# Editing a minibinder against a bacterial SWIM-type domain protein

The starting design is a 67-residue, four-helix minibinder set against a bacterial SWIM-type domain-containing protein.

Target sequence: MDQDALRKFYRDMNERYCLFEKGVLSGQCSCSQSEKFYLAEREGVHCRSARGQHLCETLLTLLRQQARFTLKYANQTSALPHAKAMRIQIGGLQGLFMLLNAGEELPAVVQDVYALLESAVNTFESLDQLPFQEIIKQVAAYKGRNRRSGS

Starting binder: NEKKDLAKKMYRLIRKQYGNSKDSDLREFLSKIGKFNLNNIDDVDRFFMTIFRFFDIEELLELLEAQ

Binder L6, F48, F52 and I57 gather around a helical patch formed by target L6, F9, Y10 and M13. Binder Y18 and F55 rest against target P81, while binder R53 and D56 form salt bridges with target E21 and R64.

All structures and binding changes here are computed predictions, not measurements. Each candidate is compared with its parent, the best design so far, and every edit is to the binder.

## 1. M49W, E59D

Binder M49, in helix 3, grazes target M13 and Y17; binder E59, in helix 4, touches target P81. Should these edits be avoided?

Result: No, they boost predicted binding, and this candidate becomes the parent. W49 lies against target Y17, F37 and R42, while D59 forms salt bridges with target R64 and K84. The broad indole ring and the new charge pairs may both contribute.

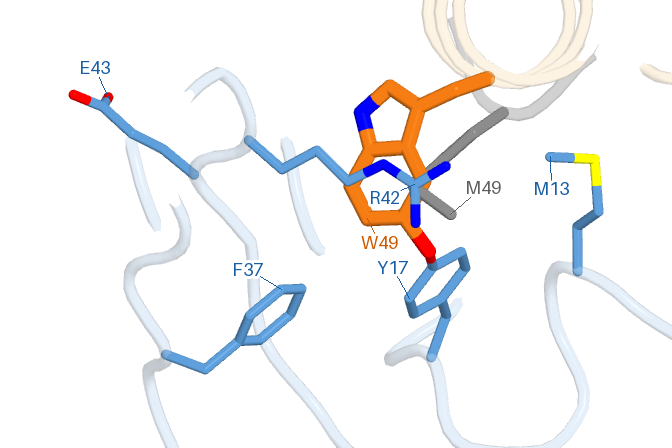
M49W beside target M13, Y17, F37 and R42, with the old side chain gray, the new one orange and target residues blue. The close-ups each come from a single predicted structure, whose polar contacts are dashed; the text goes by what most predictions agree on, which may be fewer bonds.

## 2. F48M, L61A

Binder F48 contacts target L6, F9 and M13; binder L61, in helix 4, contacts target Q3, L6 and R7. What is the expected effect on binding?

Result: Essentially none, so the parent stays. M48 keeps target F9 and M13, and A61 makes a backbone hydrogen bond to target Q3. New contacts may offset the lost bulk.

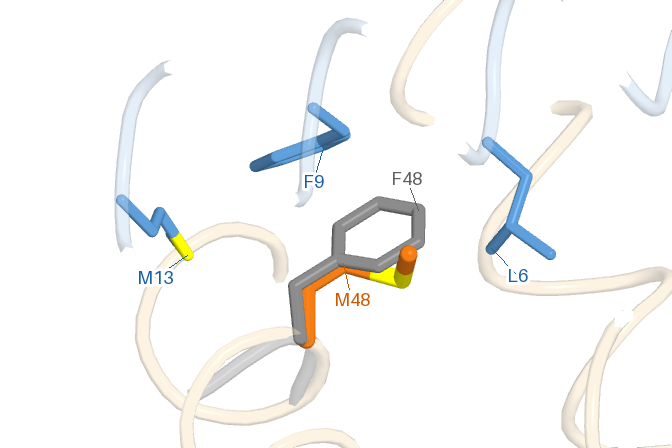
F48M with target L6, F9 and M13.

## 3. L6S, Y18I, L26I, F54W

Binder L6 meets target D2, A5, L6 and F9. Binder Y18 touches target P81, binder L26 skims target L80, and binder F54 meets target H82. What verdict do these edits earn?

Result: Very unfavourable; predicted binding falls sharply, and the parent stays. No reliable bound arrangement emerges. A small polar serine may suit the hydrophobic patch poorly, but any of the edits could be responsible.

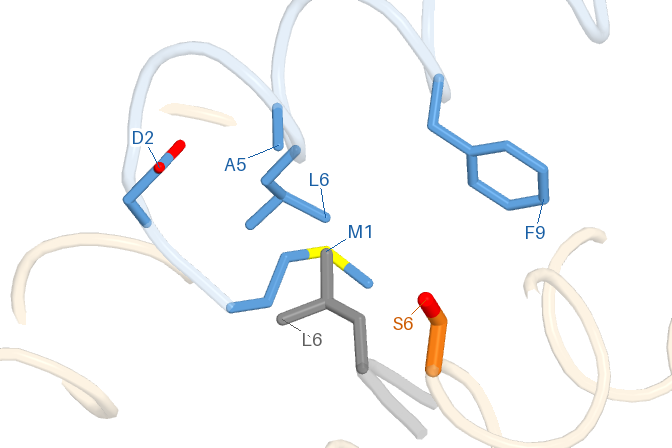
L6S with target D2, A5, L6 and F9.

## 4. N37D, D56E, L61A

Binder N37, in a loop, has no lasting target contact. Binder D56, in the loop before helix 4, pairs with target R64 and hydrogen-bonds to target Q89. Binder L61 contacts target Q3, L6 and R7. Should this combination be avoided?

Result: No, modelled binding rises, and all three edits carry forward. E56 gives up target R64, keeps Q89 and reaches A85. A61 bonds to target Q3 through its backbone, and D37 stays out of contact. Glutamate's extra reach may help, though it is not tested alone.

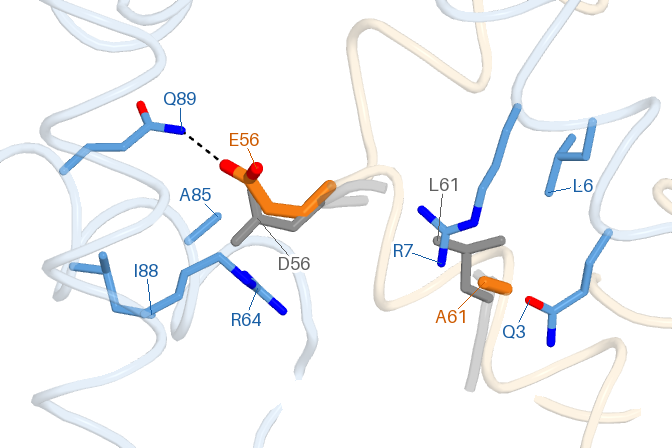
D56E and L61A with target Q3, L6, R7, R64, A85 and Q89.

## 5. D45H, E65K

Binder D45, in helix 3, touches target M13; binder E65, in helix 4, hydrogen-bonds to target Q3. How is binding expected to respond?

Result: It is expected to diminish, so the parent stays. H45 still meets target M13, but binder K65 and A61 make no hydrogen bonds to target Q3. Those losses, or removing two negative charges, could matter.

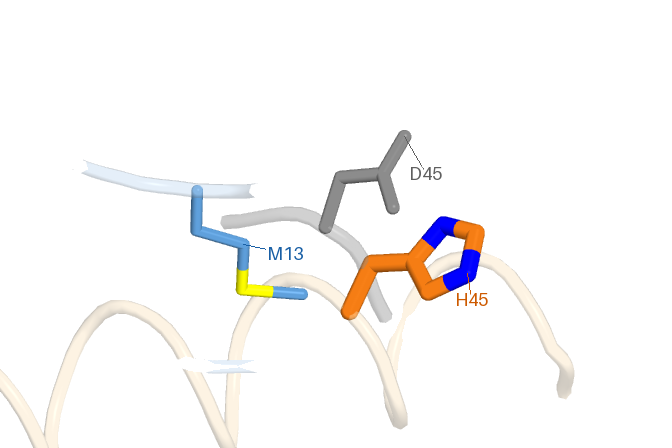
D45H with target M13.

## 6. S21G, F55L

Both residues sit in loops: binder S21 brushes target L80, and binder F55 rests on target P81. What is the verdict?

Result: Strongly unfavourable; computed binding plunges, and neither edit is kept. The binder cannot be placed with confidence. Aromatic rings stack well against proline, so losing one may hurt, as may a more flexible glycine loop.

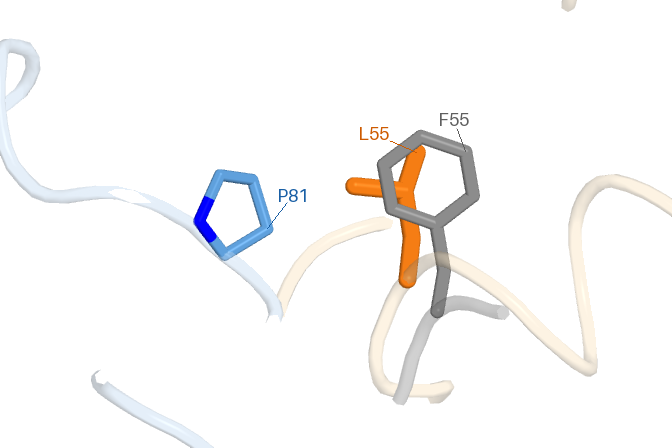
F55L with target P81.

## 7. E56I, I57M

Binder E56 touches target A85 and hydrogen-bonds to target Q89; binder I57 sits against target L6 and Y10. Should these edits be avoided?

Result: Yes, predicted binding drops steeply, and the parent stays. I56 contacts target R64 and A85, while M57 adds target R7. Isoleucine's side chain cannot hydrogen-bond to target Q89, a loss that may outweigh the extra packing.

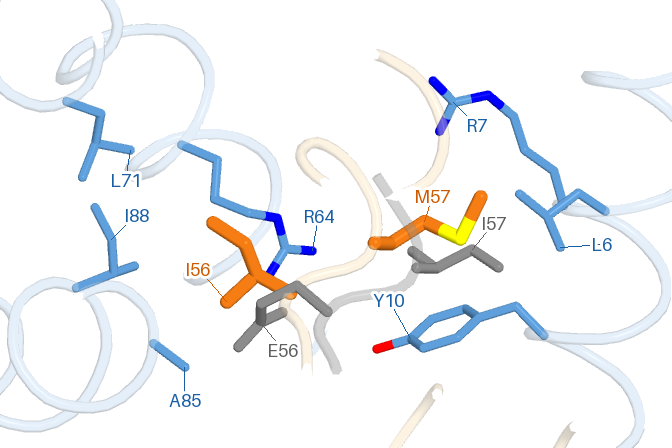
E56I and I57M with target L6, R7, Y10, R64 and A85.

## 8. L6E, F52I, F55L, I57V

Binder L6, F52 and I57 together cover target L6, F9, Y10 and M13, while binder F55 meets target P81. What effect is expected?

Result: Binding is expected to diminish greatly, so the parent stays. No dependable complex is predicted. Shrinking three hydrophobic side chains while adding a charge beside the patch probably undermines the central packing.

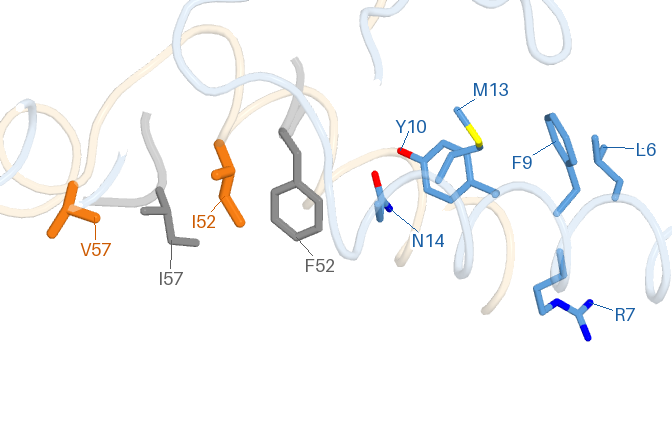
F52I and I57V with target L6, F9, Y10 and M13.

## 9. D25E, F48M, R53S, E65K

Binder D25, in helix 2, grazes target H82, and binder F48 contacts target F9 and M13. Binder R53 pairs with target E21 and hydrogen-bonds to target K22 and E43. Binder E65 bonds to target Q3. How do these edits rate?

Result: Favourable; predicted binding goes up, giving a new parent. E25 hydrogen-bonds to target H82, M48 keeps target F9, K65 touches target Q3, and S53 only skims target K22 and R42. Binder W49 gains target G44 and a hydrogen bond to the target L39 backbone. Removing the long arginine may let the tryptophan settle against these strands.

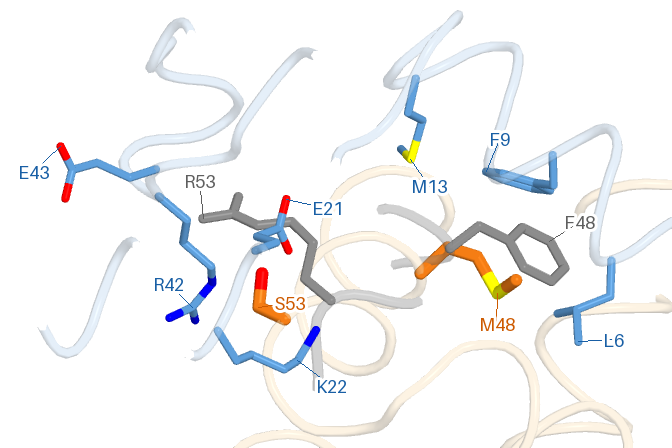
R53S and F48M with target F9, M13, E21, K22, R42 and E43.

## 10. D45E, E56M

Binder D45 now lightly touches target F9 and M13. Binder E56 contacts target A85, forms a salt bridge with target K22 and hydrogen-bonds to target Q89. Should this pair be avoided?

Result: Yes, modelled binding drops, and the parent stays. E45 remains peripheral. M56 keeps the same neighbours without the salt bridge or hydrogen bond, suggesting that this site rewards charge as well as length.

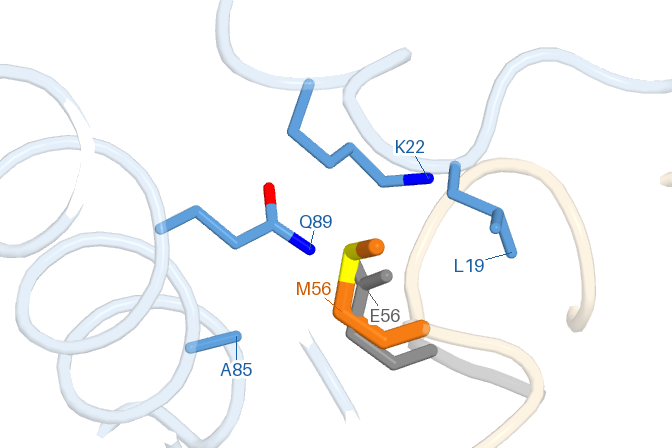
E56M with target K22, A85 and Q89.

## 11. Y18E, E25Q

Binder Y18, in helix 1, leans on target P81; binder E25 hydrogen-bonds to target H82. What is the expected effect?

Result: Weaker predicted binding, so neither edit is kept. E18 finds no stable partner, and Q25 merely brushes target R147. Losing both the ring and the hydrogen bond probably loosens this edge of the interface.

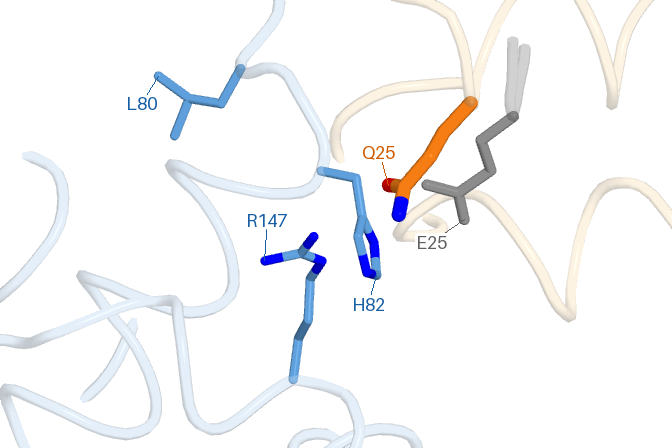
E25Q with target L80, H82 and R147.

## 12. E25Q, S53Q, A61L, Q67Y

Binder E25 bonds to target H82, and binder A61 touches target Q3. Binder S53 skims target K22 and R42, and the terminal binder Q67 skims target D2. What verdict fits?

Result: Unfavourable; computed binding goes down, and the parent stays. Q25 keeps the bond to target H82, Q53 meets target E21, L61 adds target L6 and R7, and Y67 has no regular partner. The binder shifts, and its W49 loses target L39. Added bulk may displace it from a better fit.

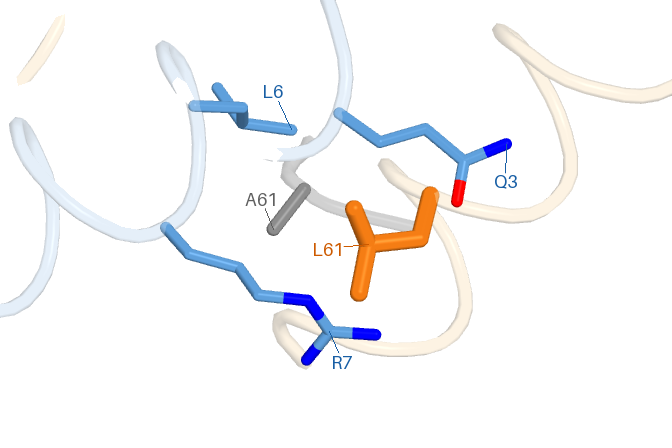
A61L with target Q3, L6 and R7.

## 13. F55A, E56D

Binder F55 rests on target P81 and bonds through its backbone to target K22. Binder E56 engages target K22, A85 and Q89. Should these edits be avoided?

Result: Yes, predicted binding drops, and the parent stays. A55 hardly reaches either partner. D56 keeps target A85 and Q89 but pairs with R64 instead of K22. The loop's weaker hold on target K22 and P81 is a plausible cause.

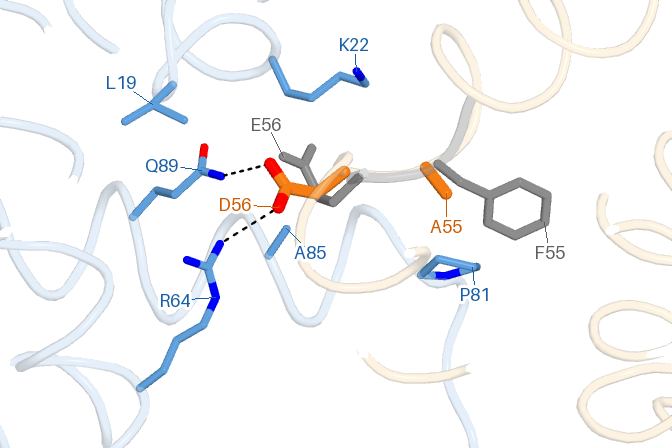
E56D and F55A with target K22, R64, P81, A85 and Q89.

## 14. K32E, D45N, W49M

Binder K32, in helix 2, sits near the like-charged target R42, and binder D45 grazes target F9 and M13. Binder W49 contacts target M13, F37, L39, R42 and G44. What is binding expected to do?

Result: It is expected to fall sharply, so the parent stays. E32 forms a salt bridge with target R42, and N45 remains marginal. M49 loses target G44 and the hydrogen bond to the target L39 backbone. Losing the indole is the likeliest explanation, though it is not isolated.

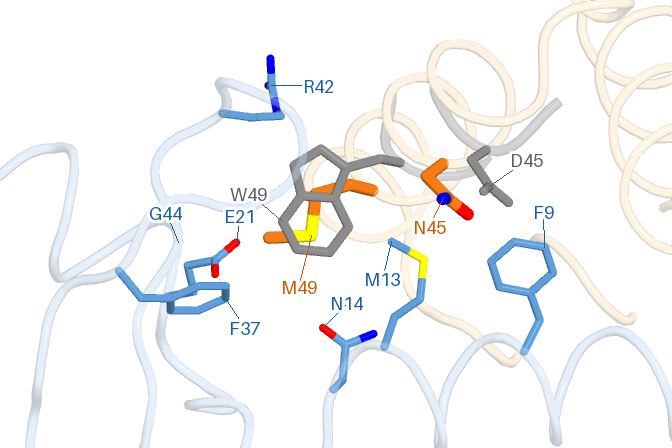
W49M and D45N with target F9, M13, F37, R42 and G44.

## 15. E56D, D59P

Binder E56 engages target K22, A85 and Q89; binder D59 now only brushes target P81 and A85. What is the verdict?

Result: Very unfavourable; modelled binding goes far down, and neither edit is kept. D56 retains target Q89 but loses the salt bridge to target K22. P59 makes the same faint contacts, yet proline may distort the start of helix 4 and the adjoining loop.

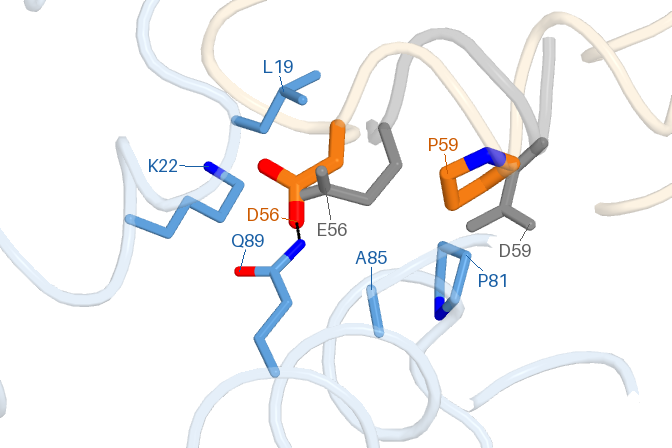
E56D and D59P with target K22, P81, A85 and Q89.

## 16. L6M, K32E

Binder L6 touches target A5 and F9; binder K32 faces the positive target R42. Should this pair be avoided?

Result: No, it boosts predicted binding and becomes the parent. M6 contacts target M1, A5 and L6, while E32 forms a salt bridge with target R42. Turning repulsion into attraction probably helps, and flexible methionine may also suit the target's N-terminus.

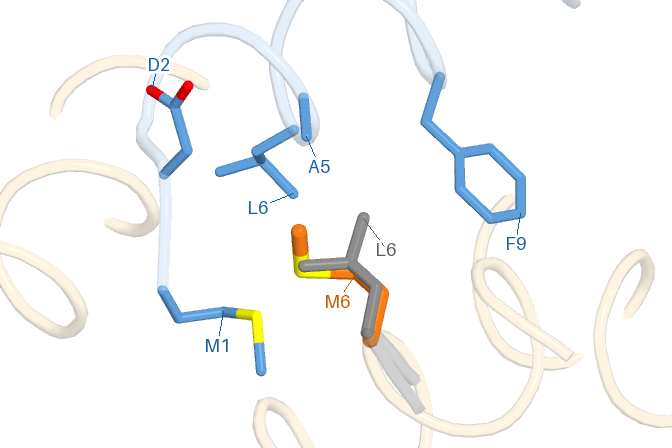
L6M with target M1, A5, L6 and F9.

## 17. E25M, W49Q, L60I

Binder E25 now skims target L80, and binder L60 skims target L6. Binder W49 spans target Y10, M13, N14, F37 and G44, and hydrogen-bonds to the backbone of target L39 and R42. What effect is expected?

Result: A large loss of predicted binding, so the parent stays. M25 meets target H82 and I60 meets target L6, but Q49 reaches only target M13 and Y17. Glutamine can donate hydrogen bonds, yet probably lacks the broad surface this site needs.

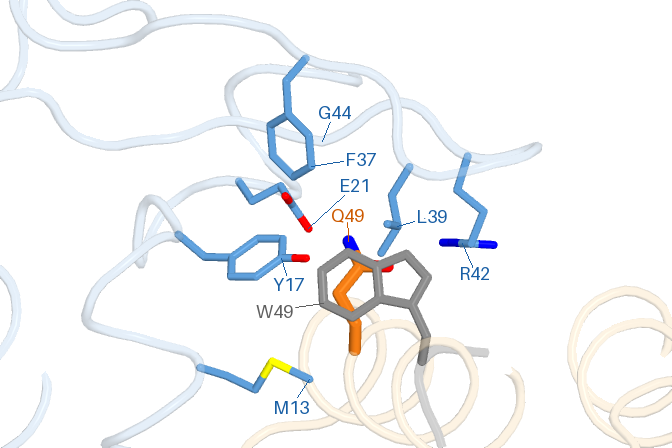
W49Q with target M13, Y17, F37, L39, R42 and G44.

## 18. F52P, E56D, L60V

Binder F52 covers target L6, F9, Y10 and M13. Binder E56 engages target K22, A85 and Q89, and binder L60 grazes target L6. How do these edits rate?

Result: Strongly unfavourable; computed binding falls steeply, and the parent stays. P52 keeps only target Y10, D56 pairs with target R64 instead, and V60 touches target L6. Proline removes a central ring and probably disturbs helix 3.

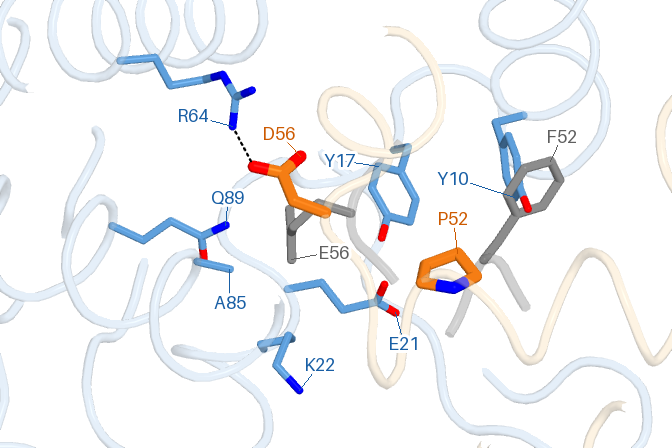
F52P and E56D with target Y10, K22, R64, A85 and Q89.

## The final design

Candidate 16 is the best overall, with a confidently modelled interface and far better predicted binding than the start. It carries L6M, D25E, K32E, N37D, F48M, M49W, R53S, D56E, E59D, L61A and E65K.

Final binder: NEKKDMAKKMYRLIRKQYGNSKDSELREFLSEIGKFDLNNIDDVDRFMWTIFSFFEIEDLAELLKAQ

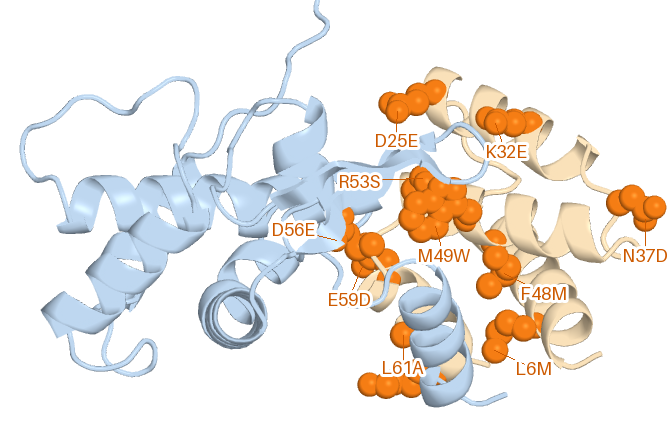
The final complex, with the target pale blue, the binder pale orange and side chains that differ from the start as orange spheres.

## What this target wants

The predictions favour hydrophobic cover for target L6, F9, Y10 and M13, centred on binder F52 and I57, with methionine accepted at binder positions 6 and 48. They favour tryptophan at binder position 49, lying against target F37, L39, R42 and G44 and bonding to their backbone at L39 and R42. Aromatic rings at binder positions 18 and 55 appear to suit target P81.

Around that core, they favour glutamate at binder position 56 for target K22 and Q89, glutamate at binder position 32 opposite target R42, and small residues at binder positions 53 and 61.

They disfavour candidates that replace binder W49, shrink the central hydrophobic residues, make position 6 polar, shorten or neutralise E56, or put proline at 52 or 59. Because every candidate combines edits, these preferences for individual positions remain inferences.